Sequence variants of a minibinder against a bacterial methylated-DNA--protein-cysteine methyltransferase

The target was a bacterial methylated-DNA--protein-cysteine methyltransferase, a protein that repairs alkylated DNA. The site comprised loops and strand residues near its N terminus, together with two helical segments. All structures and effects described here were computed, and none was measured experimentally.

Target sequence: MNEMHLLDLPSPVGIIEIAGNAESVHSILFTDRNEPQHLLAAETPEPLKQCAQQLDEYFKGERTDFDLPLYSIGTPFQQEVWQALMEVEYAKTASYKDIAVAIGRDKAVRAVGSANSKNKLTIVVPCHRVIGSNGTLTGYAGTLERKEWLLAHERAVNEQSKLI

Starting binder, 86 residues: SEAEELLRMIRFAARPTFAAVASLREAEDRGQDRLEAWKETVLTMLGYGIDYAERGIRLFPKGSPEFEAVARIYRQLLRAYREVLQ

Predicted complex (target, then binder):
Amino acid sequence: MNEMHLLDLPSPVGIIEIAGNAESVHSILFTDRNEPQHLLAAETPEPLKQCAQQLDEYFKGERTDFDLPLYSIGTPFQQEVWQALMEVEYAKTASYKDIAVAIGRDKAVRAVGSANSKNKLTIVVPCHRVIGSNGTLTGYAGTLERKEWLLAHERAVNEQSKLI
Amino acid sequence: SEAEELLRMIRFAARPTFAAVASLREAEDRGQDRLEAWKETVLTMLGYGIDYAERGIRLFPKGSPEFEAVARIYRQLLRAYREVLQ
């Protein structure tokens, strides 16, 4: 098994921790740290550097899609949900019901919300783009404020592109 | 409104940014090592905040409450940026 590494990324929503190895990115998680702990080093694997670069571009409004090798561990159901999340377009949203229907499990709305909240690849697997039809399901891996920020960021970037 | 949303984004991003500035200043007072990398991180966060605030400066009508709010945040961010550089 390839050795796991960590890399801290500054962002508008705080310090983000990226974890992975020479083959893939395994997690992208918000932190509450105010100090960077895991610095870029010579041994930092290329997938982590690519992730940091693409996230920086995303926050600058220069990137809407990601091209990264990803690795996630979960049940077959969770994998189906996370794969369906990847189809929710930049600056668009889907309901938990929309995701349930997309994976052929239209009665599993609450379970979709639970799977959404367990996504460890925040932003890149866009769990922030899925919202509850009644507004009460948080079902999100980060804080509600961070989810709202990400959605607002994507809308703002999308509106600026329309002026061009 | 888009103006209210952008202002909320600017305010929200400012909170972790200023927390990181405060943490760095505390570390400087204690004479910690590794301050160069820490400063670079904080300057990057300040850079994001400054960029968002500049969008508000361009977008909001001059004299509006939104403009005045973002102008205040912008000045605070620029001041912090200069202080971290020194």

Binder helix 1 lay across target P12, V13 and the helix bearing W149. Binder helix 2 ran from target E35 and P36, past P10, to D56 and F59. Each variant was compared with the parent sequence, the best design up to that point, and its edits were kept only where stated.

Variant 1 carried Y48N in helix 2, where the tyrosine touched target S11, P12, F59 and K60 and hydrogen-bonded to D56. Predicted binding was reduced. Asparagine retained only the P12 contact, probably being too short to span the surface covered by the ring.

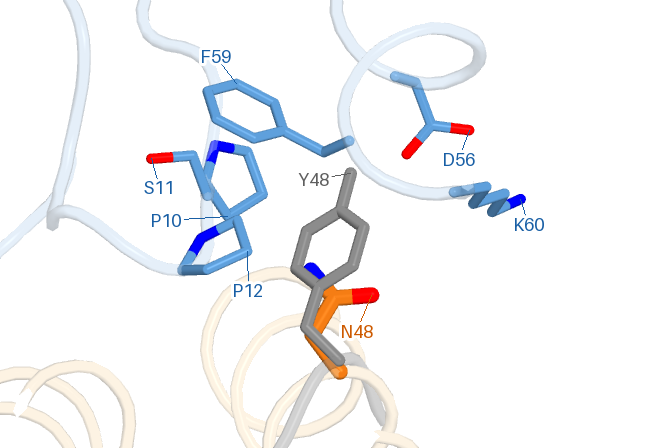
Y48N is shown near target P12, D56, F59 and K60, with the old side chain gray, the new one orange and target residues blue. In every panel, a dashed line is a polar contact in that particular model; the description keeps to bonds found in a majority of the models.

Variant 2 combined W38Y and Y52F in helix 2. The tryptophan rested against target E35 and P36, while the tyrosine touched P12 and W149 and hydrogen-bonded to H153 and the F59 backbone. Predicted binding was essentially unchanged. Both new rings preserved the packing. Position 52 lost its hydrogen bonds, but Y38 gained one to the target N34 backbone, and binder R30, Q32 and R34 added polar contacts. Gains and losses may have cancelled.

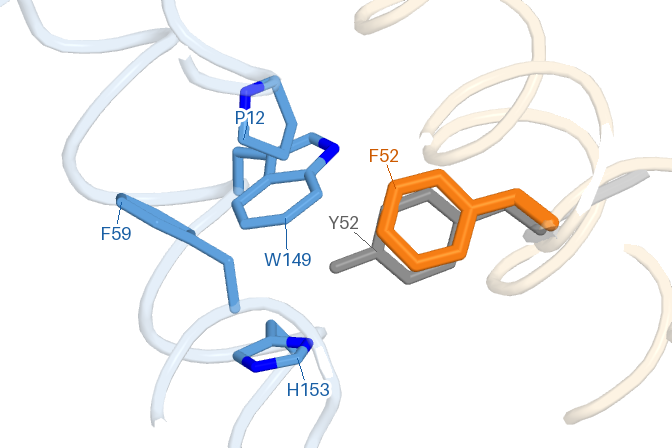
Y52F is shown with target P12, F59, W149 and H153.

In variant 3, E5M replaced a helix 1 glutamate that touched target A152 and formed a salt bridge with R155. Predicted affinity stayed about the same. Methionine still met A152, although the salt bridge disappeared, as did contacts of binder Y52 with target P12 and F59. The charge pair therefore seemed dispensable.

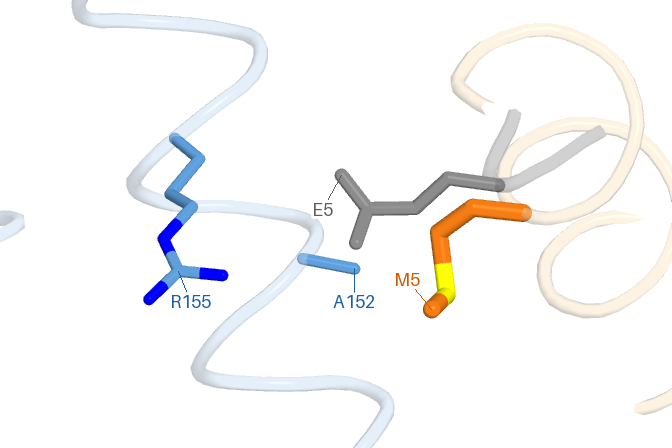
E5M is shown with target A152 and R155.

Variant 4 paired Y48F with Y52E, editing the tyrosines that flanked target P12 and hydrogen-bonded to D56, F59 and H153. The modelled interaction became far weaker, and the binder could not be placed reliably. A carboxylate beside nonpolar P12 and W149 was a plausible cause, but its effect could not be separated from loss of the Y48 hydroxyl.

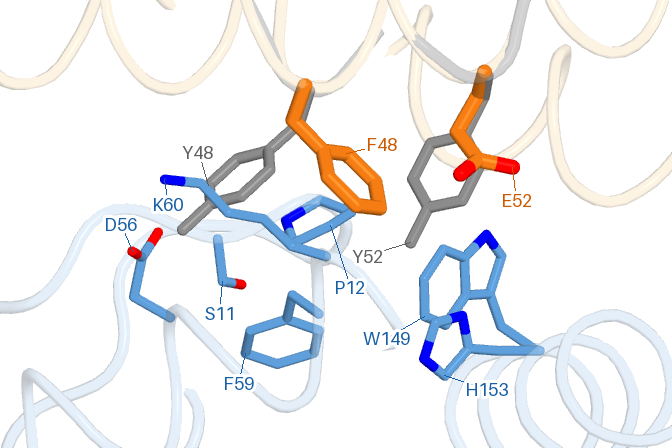
Y48F and Y52E are laid onto the parent pose near target P12, D56, F59, W149 and H153.

Variant 5 introduced W38F at the contact with target E35 and P36. It was predicted to bind better and became the parent sequence. Phenylalanine kept the same partners, while binder P16 gained contact with target V13 and binder Q32 hydrogen-bonded to E35. The smaller ring may have let the binder settle more closely against these loops.

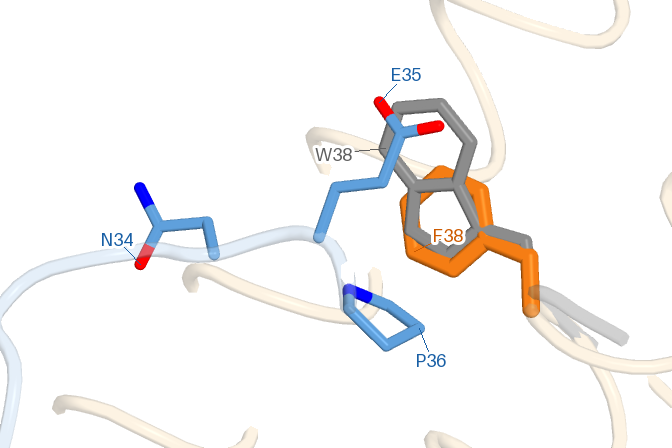
W38F is shown with target N34, E35 and P36.

Variant 6 carried A13E in helix 1, where alanine sat against target P12. Predicted affinity decreased sharply, and no dependable binding arrangement emerged. The edit probably forced a charge into nonpolar surroundings, with nothing to repay the cost of shedding its water.

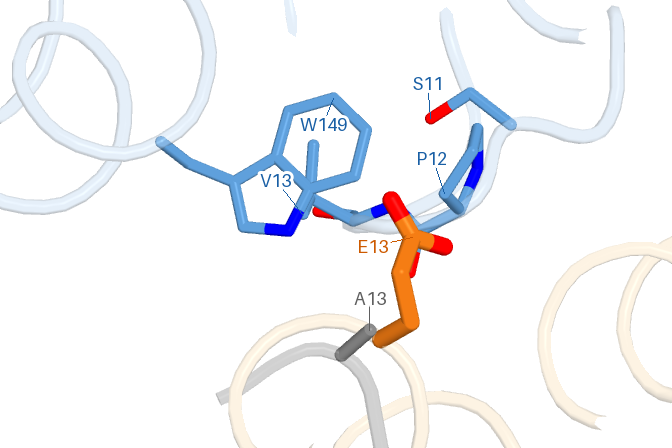
A13E is laid onto the parent pose near target S11, P12, V13 and W149.

In variant 7, F38I exchanged the ring facing target E35 and P36 for a branched aliphatic side chain. The design was predicted to bind worse. Isoleucine touched the same residues, but the bond from binder Q32 to E35 was lost, while binder S23 and R34 gained contacts with target E35 and L39, respectively. A flat ring may fit this proline-containing loop better.

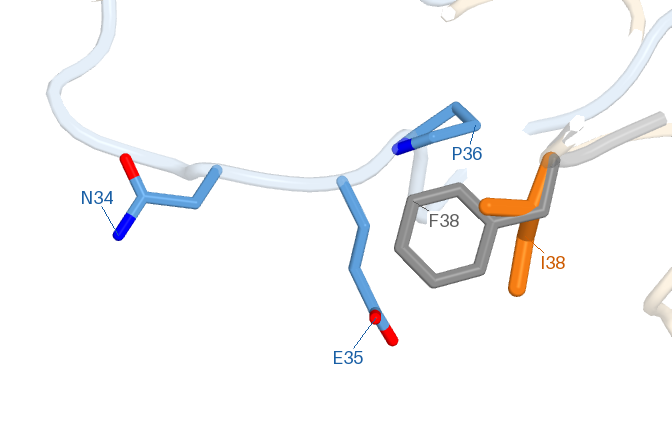
F38I is shown with target N34, E35 and P36.

Variant 8 introduced A13L at the alanine facing target P12. There was little change in predicted binding. Leucine maintained that contact, although binder P16, Y48 and Y52 lost interactions with target V13, K60 and F59, respectively. Taken with A13E, this suggested that the position tolerated bulk much more readily than negative charge.

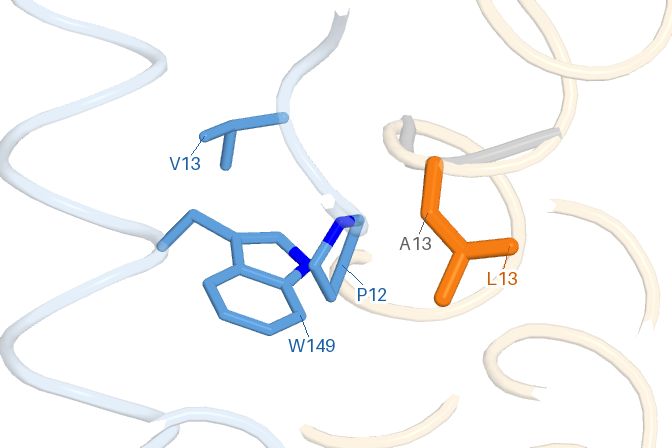
A13L is shown with target P12, V13 and W149.

Variant 9 carried R55Y in helix 2, where arginine only grazed target A156, V157 and Q160. The modelled interaction weakened. Tyrosine lay against Q160 and binder R34 reached target L39, so the contacts did not explain the result.

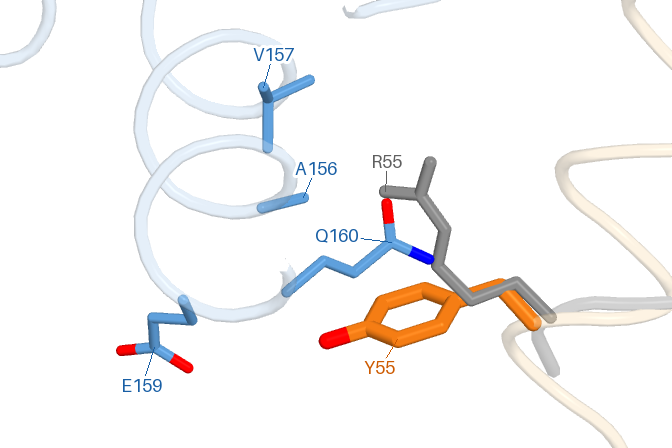
R55Y is shown with target A156, V157, E159 and Q160.

In variant 10, Y48D replaced the tyrosine spanning target S11, P12, D56, F59 and K60. Predicted binding was greatly reduced. The binder adopted a different pose, in which the aspartate had no lasting contact with the target. Loss of the ring, compounded by repulsion from D56, was the likely reason.

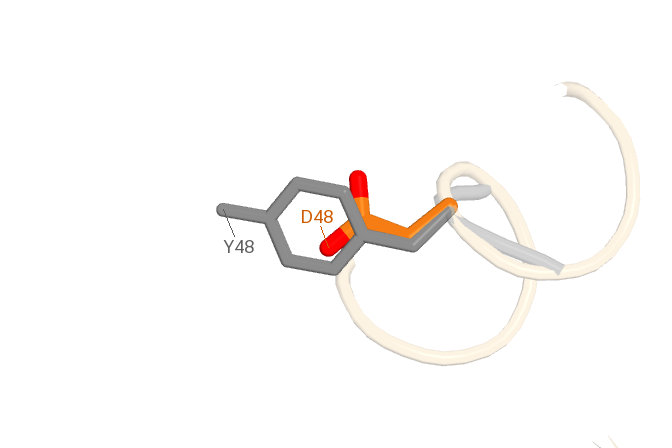
Y48D is shown with the parent binder laid onto the variant's pose and no target residue near enough to draw.

Variant 11 combined A19K in helix 1 with T44K in helix 2. The alanine lightly brushed target N34, and the threonine touched P10. Predicted affinity increased greatly, and both edits entered the parent sequence. Each lysine kept its predecessor's contact, while binder Y48 gained target P10 and lost K60. Added positive charge may have complemented nearby acidic target residues such as D56, although neither edit was tested alone.

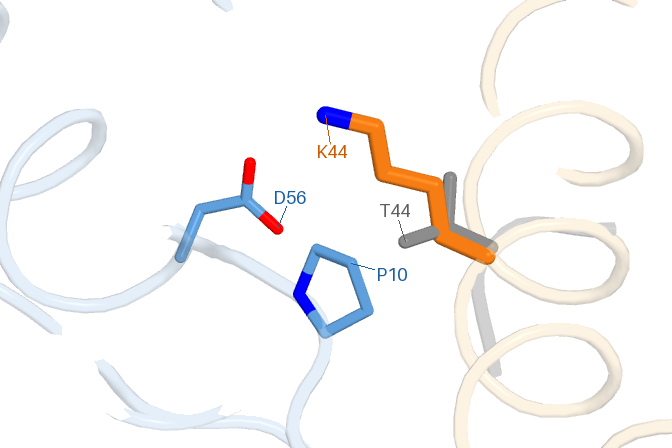
T44K is shown with target P10 and D56.

Variant 12 introduced P16I in helix 1, where proline touched target V13. Predicted binding was improved, and the edit was carried forward. Isoleucine also met V13, while binder M45 loosened against target P10 and G14, and Y48 lost P10. The contacts offered no clear explanation, but replacing proline may have steadied the helix while preserving a nonpolar surface.

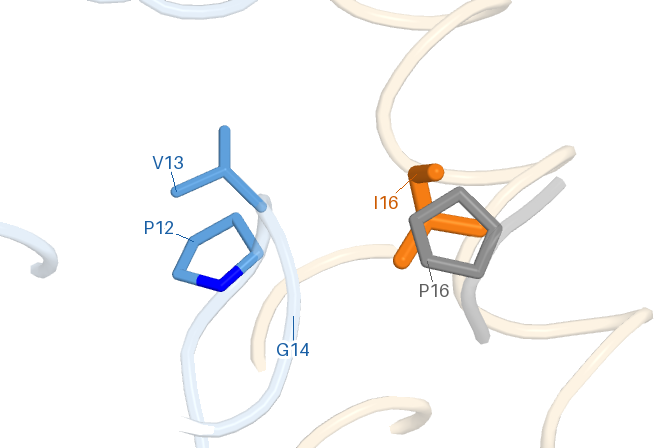
P16I is shown with target P12, V13 and G14.

Variant 13 paired R8K with R15K in helix 1, where the arginines formed salt bridges with target E148 and E145, respectively. The modelled interaction was about as strong as before. K8 made no persistent contact and K15 only skimmed E145, suggesting that these bridges contributed little as long as the positive charges remained.

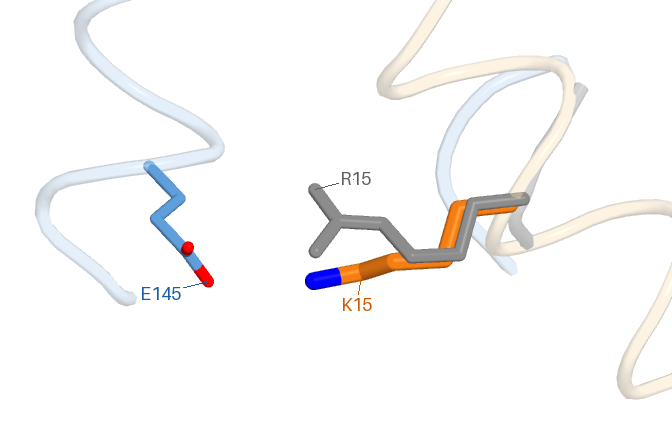
R15K is shown with target E145.

Variant 14 carried Y48E, replacing the ring that touched target S11, P12 and F59 and the hydroxyl bonded to D56. It was predicted to bind far worse, and its position on the target was uncertain. As with aspartate, an acidic side chain probably both sacrificed packing and repelled D56.

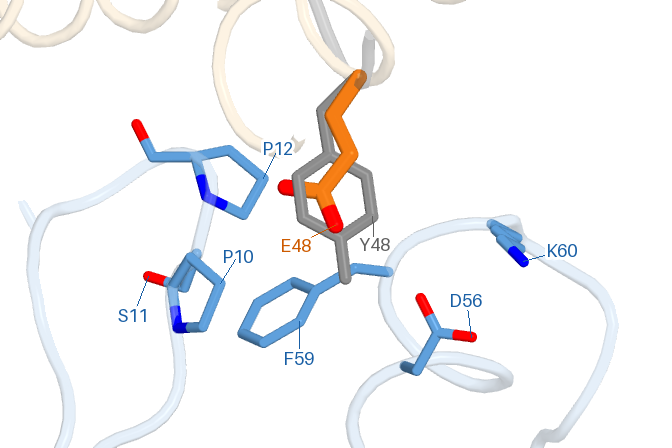
Y48E is laid onto the parent pose near target P12, D56, F59 and K60.

In variant 15, M45I altered a helix 2 methionine in marginal contact with target P10, S11 and G14. Predicted affinity decreased. Isoleucine pressed against P10 and binder Y52 regained its hydrogen bond to target H153, but binder A13 lost contact with target P12. Branching near the backbone may have shifted how the helices sat.

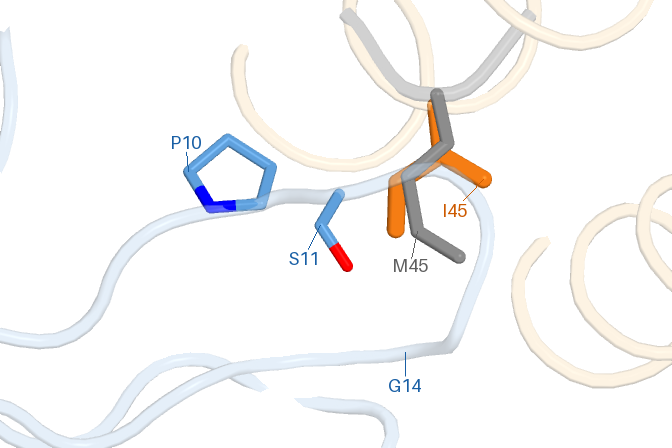
M45I is shown with target P10, S11 and G14.

The best design overall was variant 12, which carried P16I, A19K, W38F and T44K. It was predicted to bind far better than the starting binder, and its interface was modelled with confidence. In that model, binder K44 formed a salt bridge with target D56, although it also lay near the like-charged K60.

Final sequence: SEAEELLRMIRFAARITFKAVASLREAEDRGQDRLEAFKETVLKMLGYGIDYAERGIRLFPKGSPEFEAVARIYRQLLRAYREVLQ

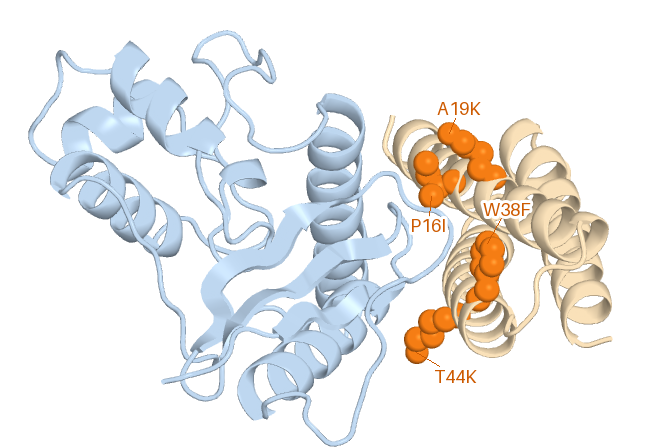
The whole final complex is shown with the target pale blue, the binder pale orange and side chains that differ from the start as orange spheres.

Overall, the predictions favored a largely nonpolar binder face over target P10, P12, V13 and W149. Binder position 48 appeared central, with tyrosine supplying both a ring against target P12 and F59 and a hydroxyl for D56. Elsewhere on the binder, they favored an aromatic residue at 52, phenylalanine at 38, alanine or leucine at 13, isoleucine over proline at 16, and lysines at 19 and 44 as a pair. Binder M9 and F12 covered target W149 but were never varied, whereas the salt bridges from positions 5, 8 and 15 seemed expendable. The predictions argued against asparagine at 48, isoleucine at 38 or 45 and tyrosine at 55, and most strongly against acidic side chains around target P12, at binder positions 13, 48 and possibly 52.